# Reshaping an antibody interface against a bacterial N-acetyltransferase

This site on a bacterial N-acetyltransferase posed a mixed chemical problem. Hydrophobic side chains on its strands lay beside two glutamates, an arginine and an asparagine, so a binder had to cover a greasy patch while compensating polar groups for the water it displaced.

The target sequence: MCFIAEENERILGFACSFAYRGGGVFKDTLETSVYLDPESKGRGLGSRLYETLFNHLGNESIHRVVVGIALPNEGSVALHRKFGFEDIGIFDEYAFYKDKFRSSLWMQKKMG

The starting antibody Fv: VH: EVQLQQSGAELVKPGASVKLSCTASGFNIMATYMHWVKQRPEKGLEWIGRIRPVNGDIKYDPKFQDKATITADTSSNTAYLQLSSLTSEDTAVYYCAGSHEKRLLYWGQGTTLTVSS VL: DIQMTQSPASLSASVGETVTITCRASGNIGSYLAWYQQKQGKSPQLLVYNANKLADGVPSRFSGSGSGTQYSLKINSLQPEDFGSYYCQHVYNYPRTFGGGTKLEIK

The predicted pose of the binder on its target:
Amino acid sequence: MCFIAEENERILGFACSFAYRGGGVFKDTLETSVYLDPESKGRGLGSRLYETLFNHLGNESIHRVVVGIALPNEGSVALHRKFGFEDIGIFDEYAFYKDKFRSSLWMQKKMG
Amino acid sequence: EVQLQQSGAELVKPGASVKLSCTASGFNIMATYMHWVKQRPEKGLEWIGRIRPVNGDIKYDPKFQDKATITADTSSNTAYLQLSSLTSEDTAVYYCAGSHEKRLLYWGQGTTLTVSS
Amino acid sequence: DIQMTQSPASLSASVGETVTITCRASGNIGSYLAWYQQKQGKSPQLLVYNANKLADGVPSRFSGSGSGTQYSLKINSLQPEDFGSYYCQHVYNYPRTFGGGTKLEIK
């Protein structure tokens, strides 16, 4: 499920939920992703997108939500903490992107 | 560095199908629209269609709607163009392009498709 | 569907000359028009968007103009690197059709 903010075919941001690891035993857990265009940061857009997404997910039987945040990204970490995500741990230098190995902070939100 | 890397040249027989690929690096295709453009030898550019990878929405030029199938795999950051029931009229260079604000900003290098009996 | 009629189909000019390429839409496209440059053997590159805005890195000797159904690309003081093909494209609605192209050759 994706909620998208867009003007004149410029994607300003999105918040999406996906099946975690294809579902199965994980069917009650979703993974999320948030994107903000660099020029759209500082406008509260991330909060509005996540408010919309979690209002939608509140109508479903979801138990946990997880997210991996590529580091550094203080804005995304702060956004996720605002929405009740807690730090789980860091996957250190496990992805190769733009000529270097990158780390991610993994976080979890408990749903009602 | 933004780059669109397309799959290599194809030589195929009439009636076959082919699937061309376009892999992005330096940006996430979910934050763009991905387009396909045809250019026959000594001819101009023809817009085939585009996909909005974030939600899978697709638009085609009607003249390609029964010829072309556009897909995207966001996990591999790759857009695809499948062409079916190939004829000599499908012999062309095929470009992928990424857009923001309706502007085709990023272009792949093109893939040459030759349909020959 | 909106069709784009581009003229001339080919054009010969010398370095230092000024040339104008035109593009007519079969219906009003509200300045939703782009120009692309394609050098021999290369991919197209965005030159002008929204009829009159230069893409990043495009020299100021290029200019776009027009509104409604009539649009032009002007190249002042041609340089050796300007020879190649030029295409307009409307982005008003779907399909997003290109003009037939203009091949700009050295005289």
């Amino acid at each position: 499920m994706c909620f998208i903010a867009e003007e004149n075919e410029r994607i300003l941001g999105f918040a999406c939920s996906f099946a975690y690891r294809g579902g199965g035993v994980f069917k009650d857990t979703l993974e999320t992703s948030v994107y903000l265009d660099p020029e759209s940061k500082g406008r509260g857009l991330g909060s509005r997108l996540y408010e919309t997404l979690f209002n939608h997910l509140g109508n479903e039987s979801i138990h946990r939500v997880v997210v991996g945040i590529a580091l550094p990204n203080e804005g995304s970490v702060a956004l996720h903490r605002k929405f009740g995500f807690e730090d789980i741990g860091i996957f250190d230098e496990y992805a190769f992107y733009k000529d270097k190995f990158r780390s991610s902070l993994w976080m979890q939100k408990k749903m009602g | 560095e933004v780059q669109l890397q397309q799959s290599g040249a194809e030589l195929v027989k009439p009636g076959a199908s082919v699937k061309l690929s376009c892999t992005a690096s330096g940006f996430n295709i979910m934050a763009t629209y991905m387009h396909w453009v045809k250019q026959r030898p000594e001819k101009g550019l023809e817009w085939i269609g585009r996909i909005r990878p974030v939600n899978g929405d697709i638009k085609y030029d009607p003249k390609f709607q029964d010829k072309a199938t556009i897909t995207a795999d966001t996990s591999s950051n790759t857009a695809y163009l499948q062409l079916s029931s190939l004829t000599s009229e499908d012999t062309a260079v095929y470009y992928c392009a990424g857009s923001h604000e309706k502007r085709l900003l990023y272009w792949g290098q093109g893939t040459t498709l030759t349909v020959s009996s | 569907d909106i069709q784009m009629t581009q003229s001339p189909a080919s054009l010969s000019a010398s370095v230092g000359e000024t040339v104008t390429i035109t593009c007519r839409a079969s219906g009003n496209i509200g300045s939703y028009l782009a120009w692309y440059q394609q050098k021999q053997g290369k991919s197209p590159q965005l030159l002008v968007y929204n009829a009159n805005k230069l893409a990043d890195g495009v020299p100021s000797r290029f200019s776009g103009s027009g509104s409604g159904t009539q649009y032009s690309l002007k190249i002042n003081s041609l340089q050796p690197e300007d020879f190649g093909s030029y295409y307009c494209q409307h982005v008003y609605n779907y399909p997003r059709t290109f003009g037939g192209g203009t091949k700009l050759e050295i005289k």

Nothing was measured in a laboratory; all structures and binding outcomes were computed. Antibody residues carry a VH or VL label, and numbering runs sequentially along each chain rather than by an antibody scheme. Each step mutated the parent, meaning the best design up to that point.

## Step 1: VH I58T + VL Y94K

VH I58 in CDR-H2 had no stable target contact, while VL Y94 in CDR-L3 hydrogen-bonded to target E9. Together, the mutations sharply lowered predicted affinity.

The variant could not be placed reliably on the target, and the parent was kept. Lysine near a glutamate looks attractive, but a salt bridge needs suitable geometry as well as opposite charges. Either mutation could have been responsible.

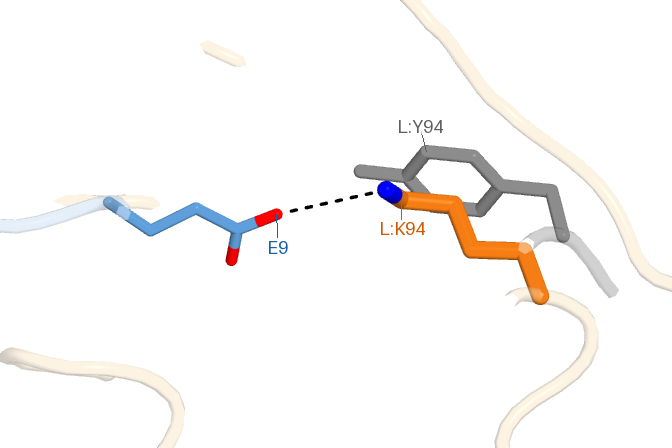
VL Y94K beside target E9, with the old side chain gray, the new one orange and the target residue blue. Each close-up shows one of several predicted models, with close polar atoms joined by dashes; the text counts only contacts that most of the models share.

## Step 2: VH A31V + VH S99I + VH R103Y

VH A31 in CDR-H1 rested against target Y35; VH S99 and R103 in CDR-H3 made no lasting contact. The sequence containing these mutations was predicted to bind far more loosely.

No dependable binding pose emerged, so contacts could not explain the loss. The parent stayed.

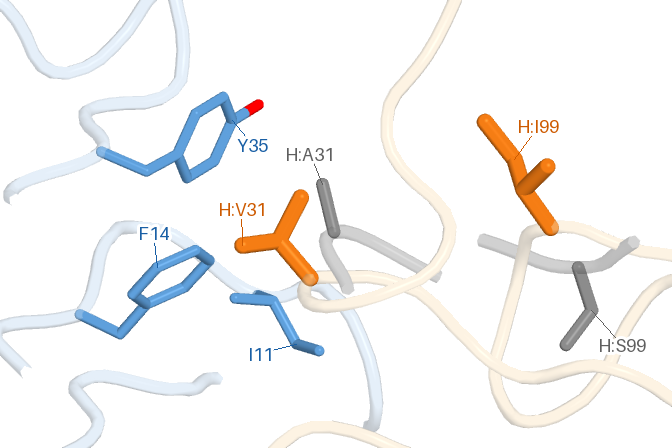
VH A31V + VH S99I, laid onto the parent's pose, near target I11, F14 and Y35.

## Step 3: VL Y32P + VL Y94W

VL Y32 in CDR-L1 grazed target N8, and VL Y94 held its hydrogen bond to target E9. Set against the parent, the variant was about equal in computed binding.

VL P32 made no persistent contact, VL W94 only brushed target E9, and VH K102 stopped packing against target N8. The tyrosine's hydrogen bond thus seemed dispensable, at least with another aromatic residue in its place. Neither mutation was kept.

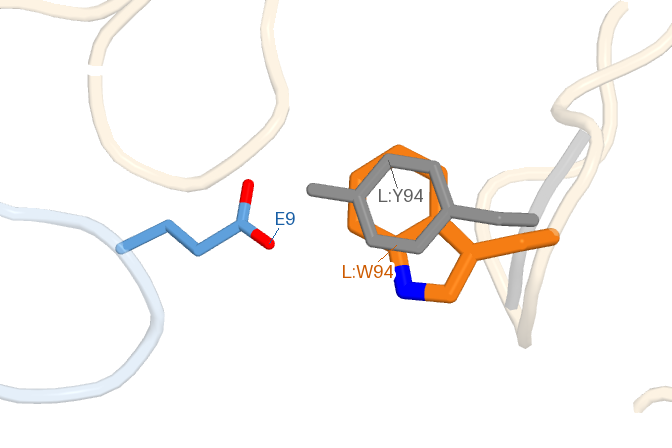
VL Y94W beside target E9.

## Step 4: VH Y33H + VL R96H

VH Y33 in CDR-H1 hydrogen-bonded to target E6 and lay against target E6, E9 and I11. VL R96 in CDR-L3 formed a salt bridge with target E9. Where both became histidine, modelled affinity dropped steeply.

The pose became uncertain, and the variant was discarded. Histidine is shorter than either residue and mostly uncharged at neutral pH, so it may have served both glutamates poorly.

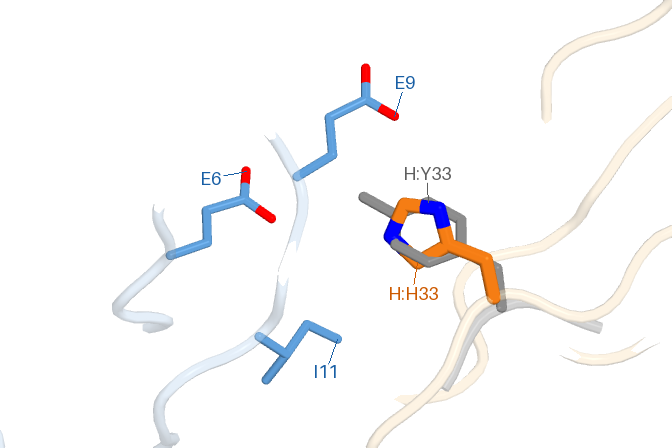
VH Y33H among target E6, E9 and I11.

## Step 5: VH A31V + VH S99I + VL Y94K

This combination revisited VH A31 on target Y35, the noncontacting VH S99, and VL Y94 at target E9. With these mutations, predicted affinity fell heavily.

There was no trustworthy complex to inspect, and the parent remained. Each mutation had now appeared in two poor variants, but never alone, leaving the cause open.

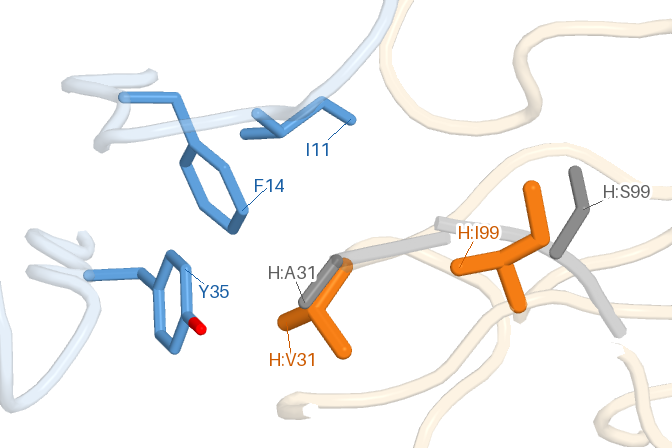
VH A31V + VH S99I near target I11, F14 and Y35.

## Step 6: VH N55D + VH G56S + VH S99I

In CDR-H2, VH N55 packed against target I4, while neither VH G56 nor VH S99 in CDR-H3 engaged the target steadily. Versus the parent, this variant was predicted to be the stronger binder, and all three mutations were carried forward.

VH D55 stayed on target I4, VH S56 remained out of contact, and VH I99 just reached target E9. VH R52 gained packing on target I11. In exchange, VH Y33 lost packing on target E6, and VH E101 lost its backbone hydrogen bond to target E9 and its packing on target R10. The loops may have settled into a better overall fit, though these mixed changes offered no clear explanation.

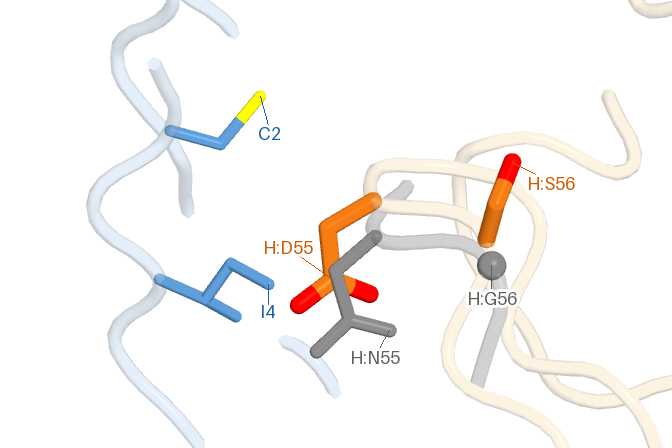
VH N55D + VH G56S near target C2 and I4.

## Step 7: VH Y33F + VL Y32R

VH Y33 still hydrogen-bonded to target E6 and leaned on target E9; VL Y32 lightly touched target N8. The effect of this pair was a large reduction in computed affinity.

No convincing pose was found, and the parent stood. Phenylalanine lacks tyrosine's hydroxyl, which suggested that the bond to target E6 mattered, although the new VL arginine could also have done harm.

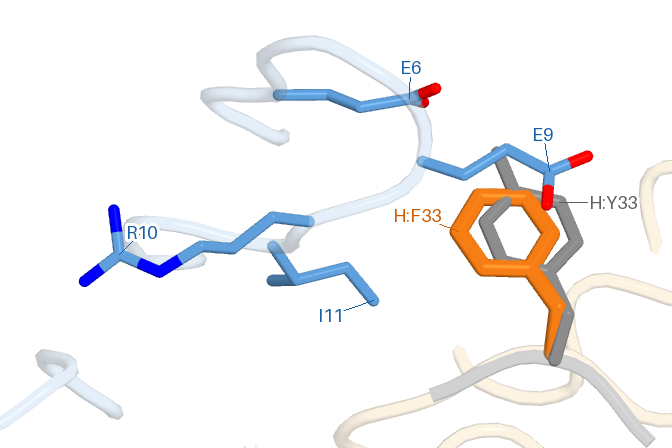
VH Y33F with target E6, E9, R10 and I11.

## Step 8: VH A31V + VH Y33R

Both mutations lay in CDR-H1, where VH A31 met target Y35 and VH Y33 met target E6 and E9. The resulting sequence was expected to bind much less tightly and was set aside.

Its placement was unresolved. Arginine complements the glutamates' charge, but its flexible chain may have been a poor substitute for a ring holding a hydroxyl in position.

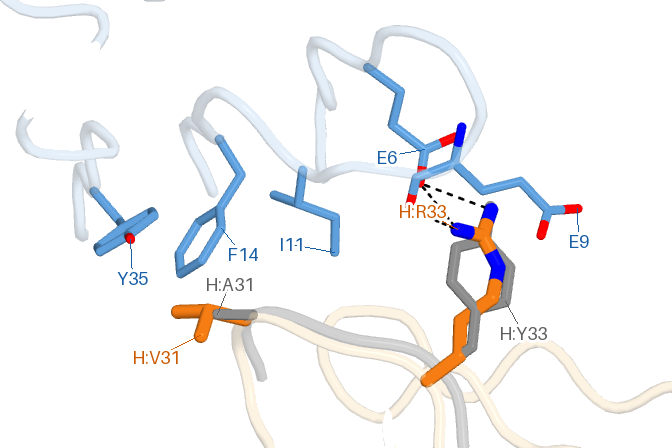
VH A31V + VH Y33R with target E6, E9, I11, F14 and Y35.

## Step 9: VL Y32W + VL R96K

VL Y32 skimmed target N8, and VL R96 paired with target E9. Compared with the parent, the variant showed superior predicted binding and became the new parent.

VL W32 now packed against target N8, and VL K96 preserved the salt bridge. VH I99 packed against target E9, while VH E101 regained its packing on target R10. The larger ring plausibly closed a gap as lysine retained the charge, but their contributions were not separated.

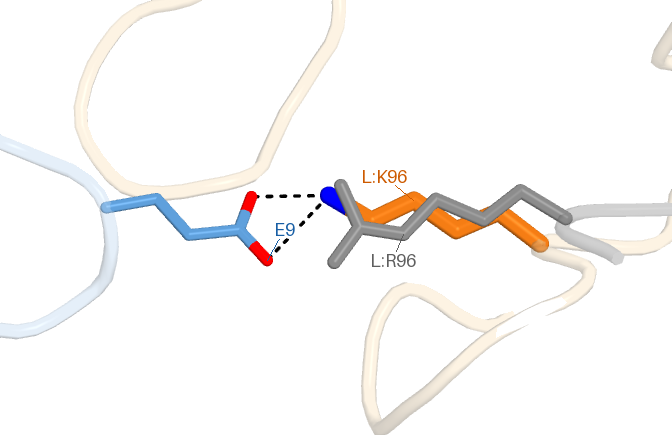
VL R96K beside target E9.

## Step 10: VH E101Q + VL K96H

VH E101 in CDR-H3 packed against target R10 and formed a salt bridge with it, while VL K96 bridged to target E9. Where these mutations were made, predicted affinity slid a long way, so neither was retained.

VH Q101 and VL H96 kept only glancing contact with those partners. VL Y94 gained packing on target E9, but VH D55, I99 and K102 lost theirs on target C2, E9 and N8, respectively. Removing the charge pairs probably loosened the wider interface.

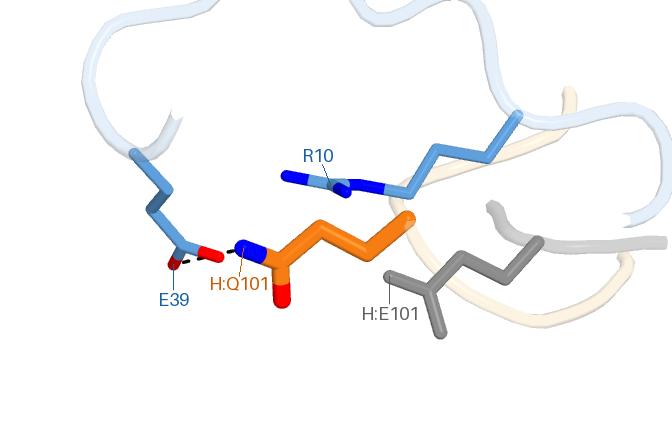
VH E101Q near target R10 and E39, with the parent laid onto the new pose.

## Step 11: VH A31V + VH L105A

VH A31 sat against target Y35, whereas VH L105 in CDR-H3 had no regular target contact. With this pair, modelled affinity rose, and both mutations joined the parent.

VH V31 still met target Y35, and VH A105 made no steady contact. Valine may have fitted the ring more snugly, or alanine may have eased the loop's conformation; the contacts did not say. VH A31V had appeared in three poor variants, a reminder that a combination's result cannot be assigned to each member.

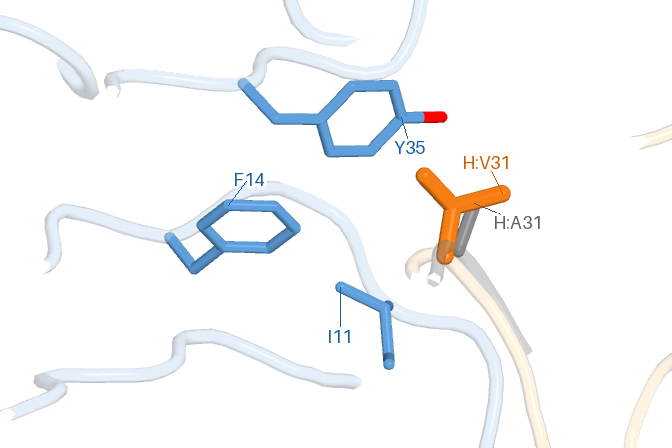
VH A31V near target I11, F14 and Y35.

## Step 12: VH I99L + VH K102I

In CDR-H3, VH I99 pressed against target E9, and VH K102 against target N8 and E9. Relative to the parent, the variant was computed to be a far weaker binder and was dropped.

It had no well-defined pose. Isoleucine at VH 102 removed a long, positive side chain beside a polar, acidic loop, a plausible cost, though altered branching at VH 99 could have contributed.

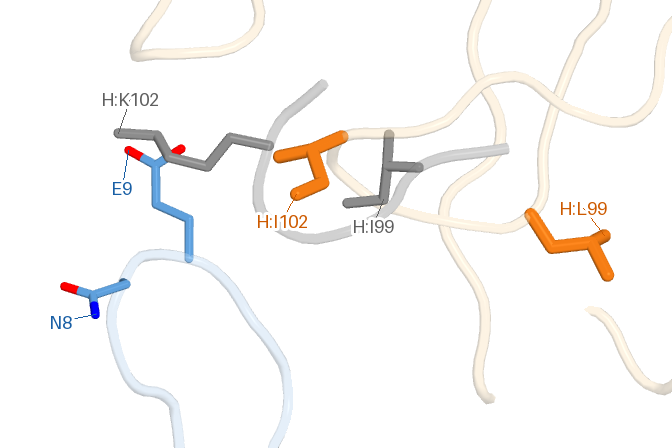
VH I99L + VH K102I beside target N8 and E9.

## Step 13: VH R52L + VL W32Y

VH R52 in CDR-H2 formed a salt bridge with target E6 and lay across target I4 and I11. VL W32 rested on target N8. These mutations greatly lowered expected affinity, leaving the parent unchanged.

The complex could not be modelled with confidence. Earlier parents had docked with tyrosine at VL 32, so suspicion fell mainly on VH L52, which could offer hydrophobic surface but no charge for target E6.

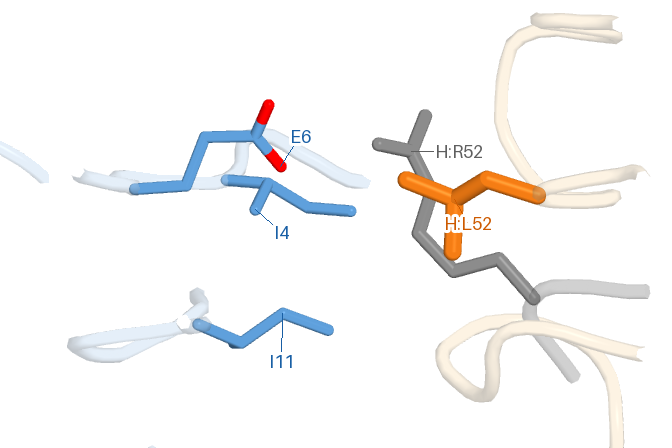
VH R52L among target I4, E6 and I11.

## Step 14: VH D55V + VH K102N

VH D55 contacted target C2 and I4, and VH K102 lay along target N8 and E9. The sequence carrying both mutations was predicted to bind much more loosely and was not kept.

No reliable pose was obtained. Asparagine, like isoleucine before it, lacked lysine's reach and charge at VH 102, although valine might also have distorted CDR-H2.

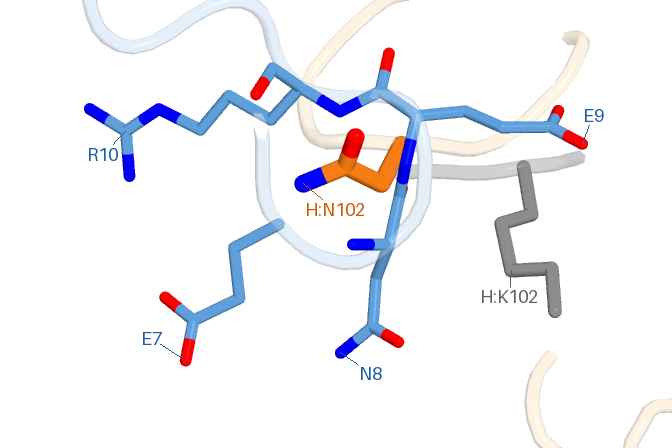
VH K102N, laid onto the parent's pose, beside target E7, N8, E9 and R10.

## Step 15: VH Y33W + VH E101R

VH Y33 hydrogen-bonded to target E6 and packed against target E6 and E9; VH E101 paired with target R10. Set against the parent, the variant was markedly inferior in modelled binding and was rejected.

Its binding geometry was uncertain. Arginine at VH 101 would likely repel target R10, while tryptophan, like the other replacements at VH 33, lacked the hydroxyl.

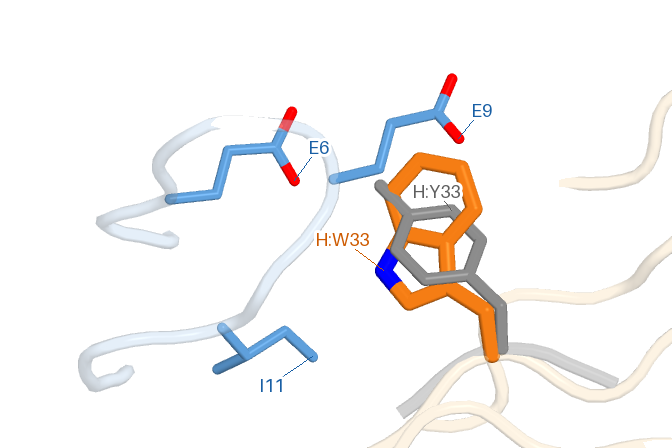
VH Y33W with target E6, E9 and I11.

## The resulting design

The best design came from step 11 and carried VH A31V + N55D + G56S + S99I + L105A with VL Y32W + R96K. It was predicted to bind far better than the starting antibody, through a confidently modelled interface.

Its sequence: VH: EVQLQQSGAELVKPGASVKLSCTASGFNIMVTYMHWVKQRPEKGLEWIGRIRPVDSDIKYDPKFQDKATITADTSSNTAYLQLSSLTSEDTAVYYCAGIHEKRLAYWGQGTTLTVSS VL: DIQMTQSPASLSASVGETVTITCRASGNIGSWLAWYQQKQGKSPQLLVYNANKLADGVPSRFSGSGSGTQYSLKINSLQPEDFGSYYCQHVYNYPKTFGGGTKLEIK

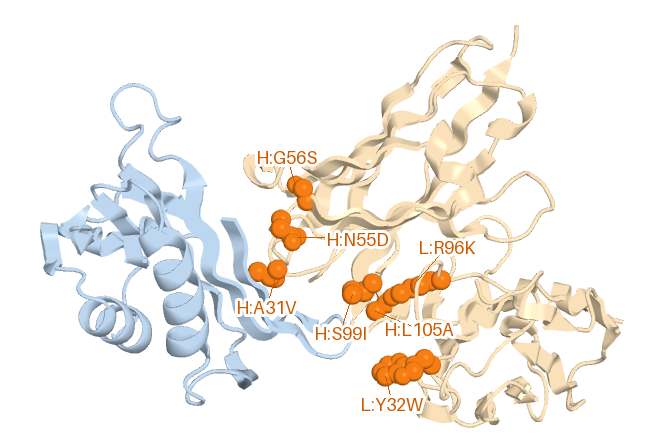
The whole final complex, with the target pale blue, the antibody pale orange and side chains that differ from the start as orange spheres.

## What this target wants from a binder

The predictions favored matched charges: VH R52 against target E6, lysine or arginine at VL 96 against target E9, and VH E101 against target R10. They also favored tyrosine at VH 33, with its hydroxyl on target E6, and a long, positive side chain at VH 102 along target N8 and E9.

Around this polar center, the preferred design placed VH M30, V31 and V54 on the hydrophobic patch of target I4, F14 and Y35, with VH D55 beside target C2 and I4. VH I99 covered target E9, VL W32 covered target N8, and VL 94 appeared to accept either tyrosine or tryptophan.

The predictions disfavored combinations that neutralized or reversed the salt bridges, replaced VH Y33 or K102, or put lysine at VL 94. Because every mutation came with others, these preferences for individual positions remain inferences.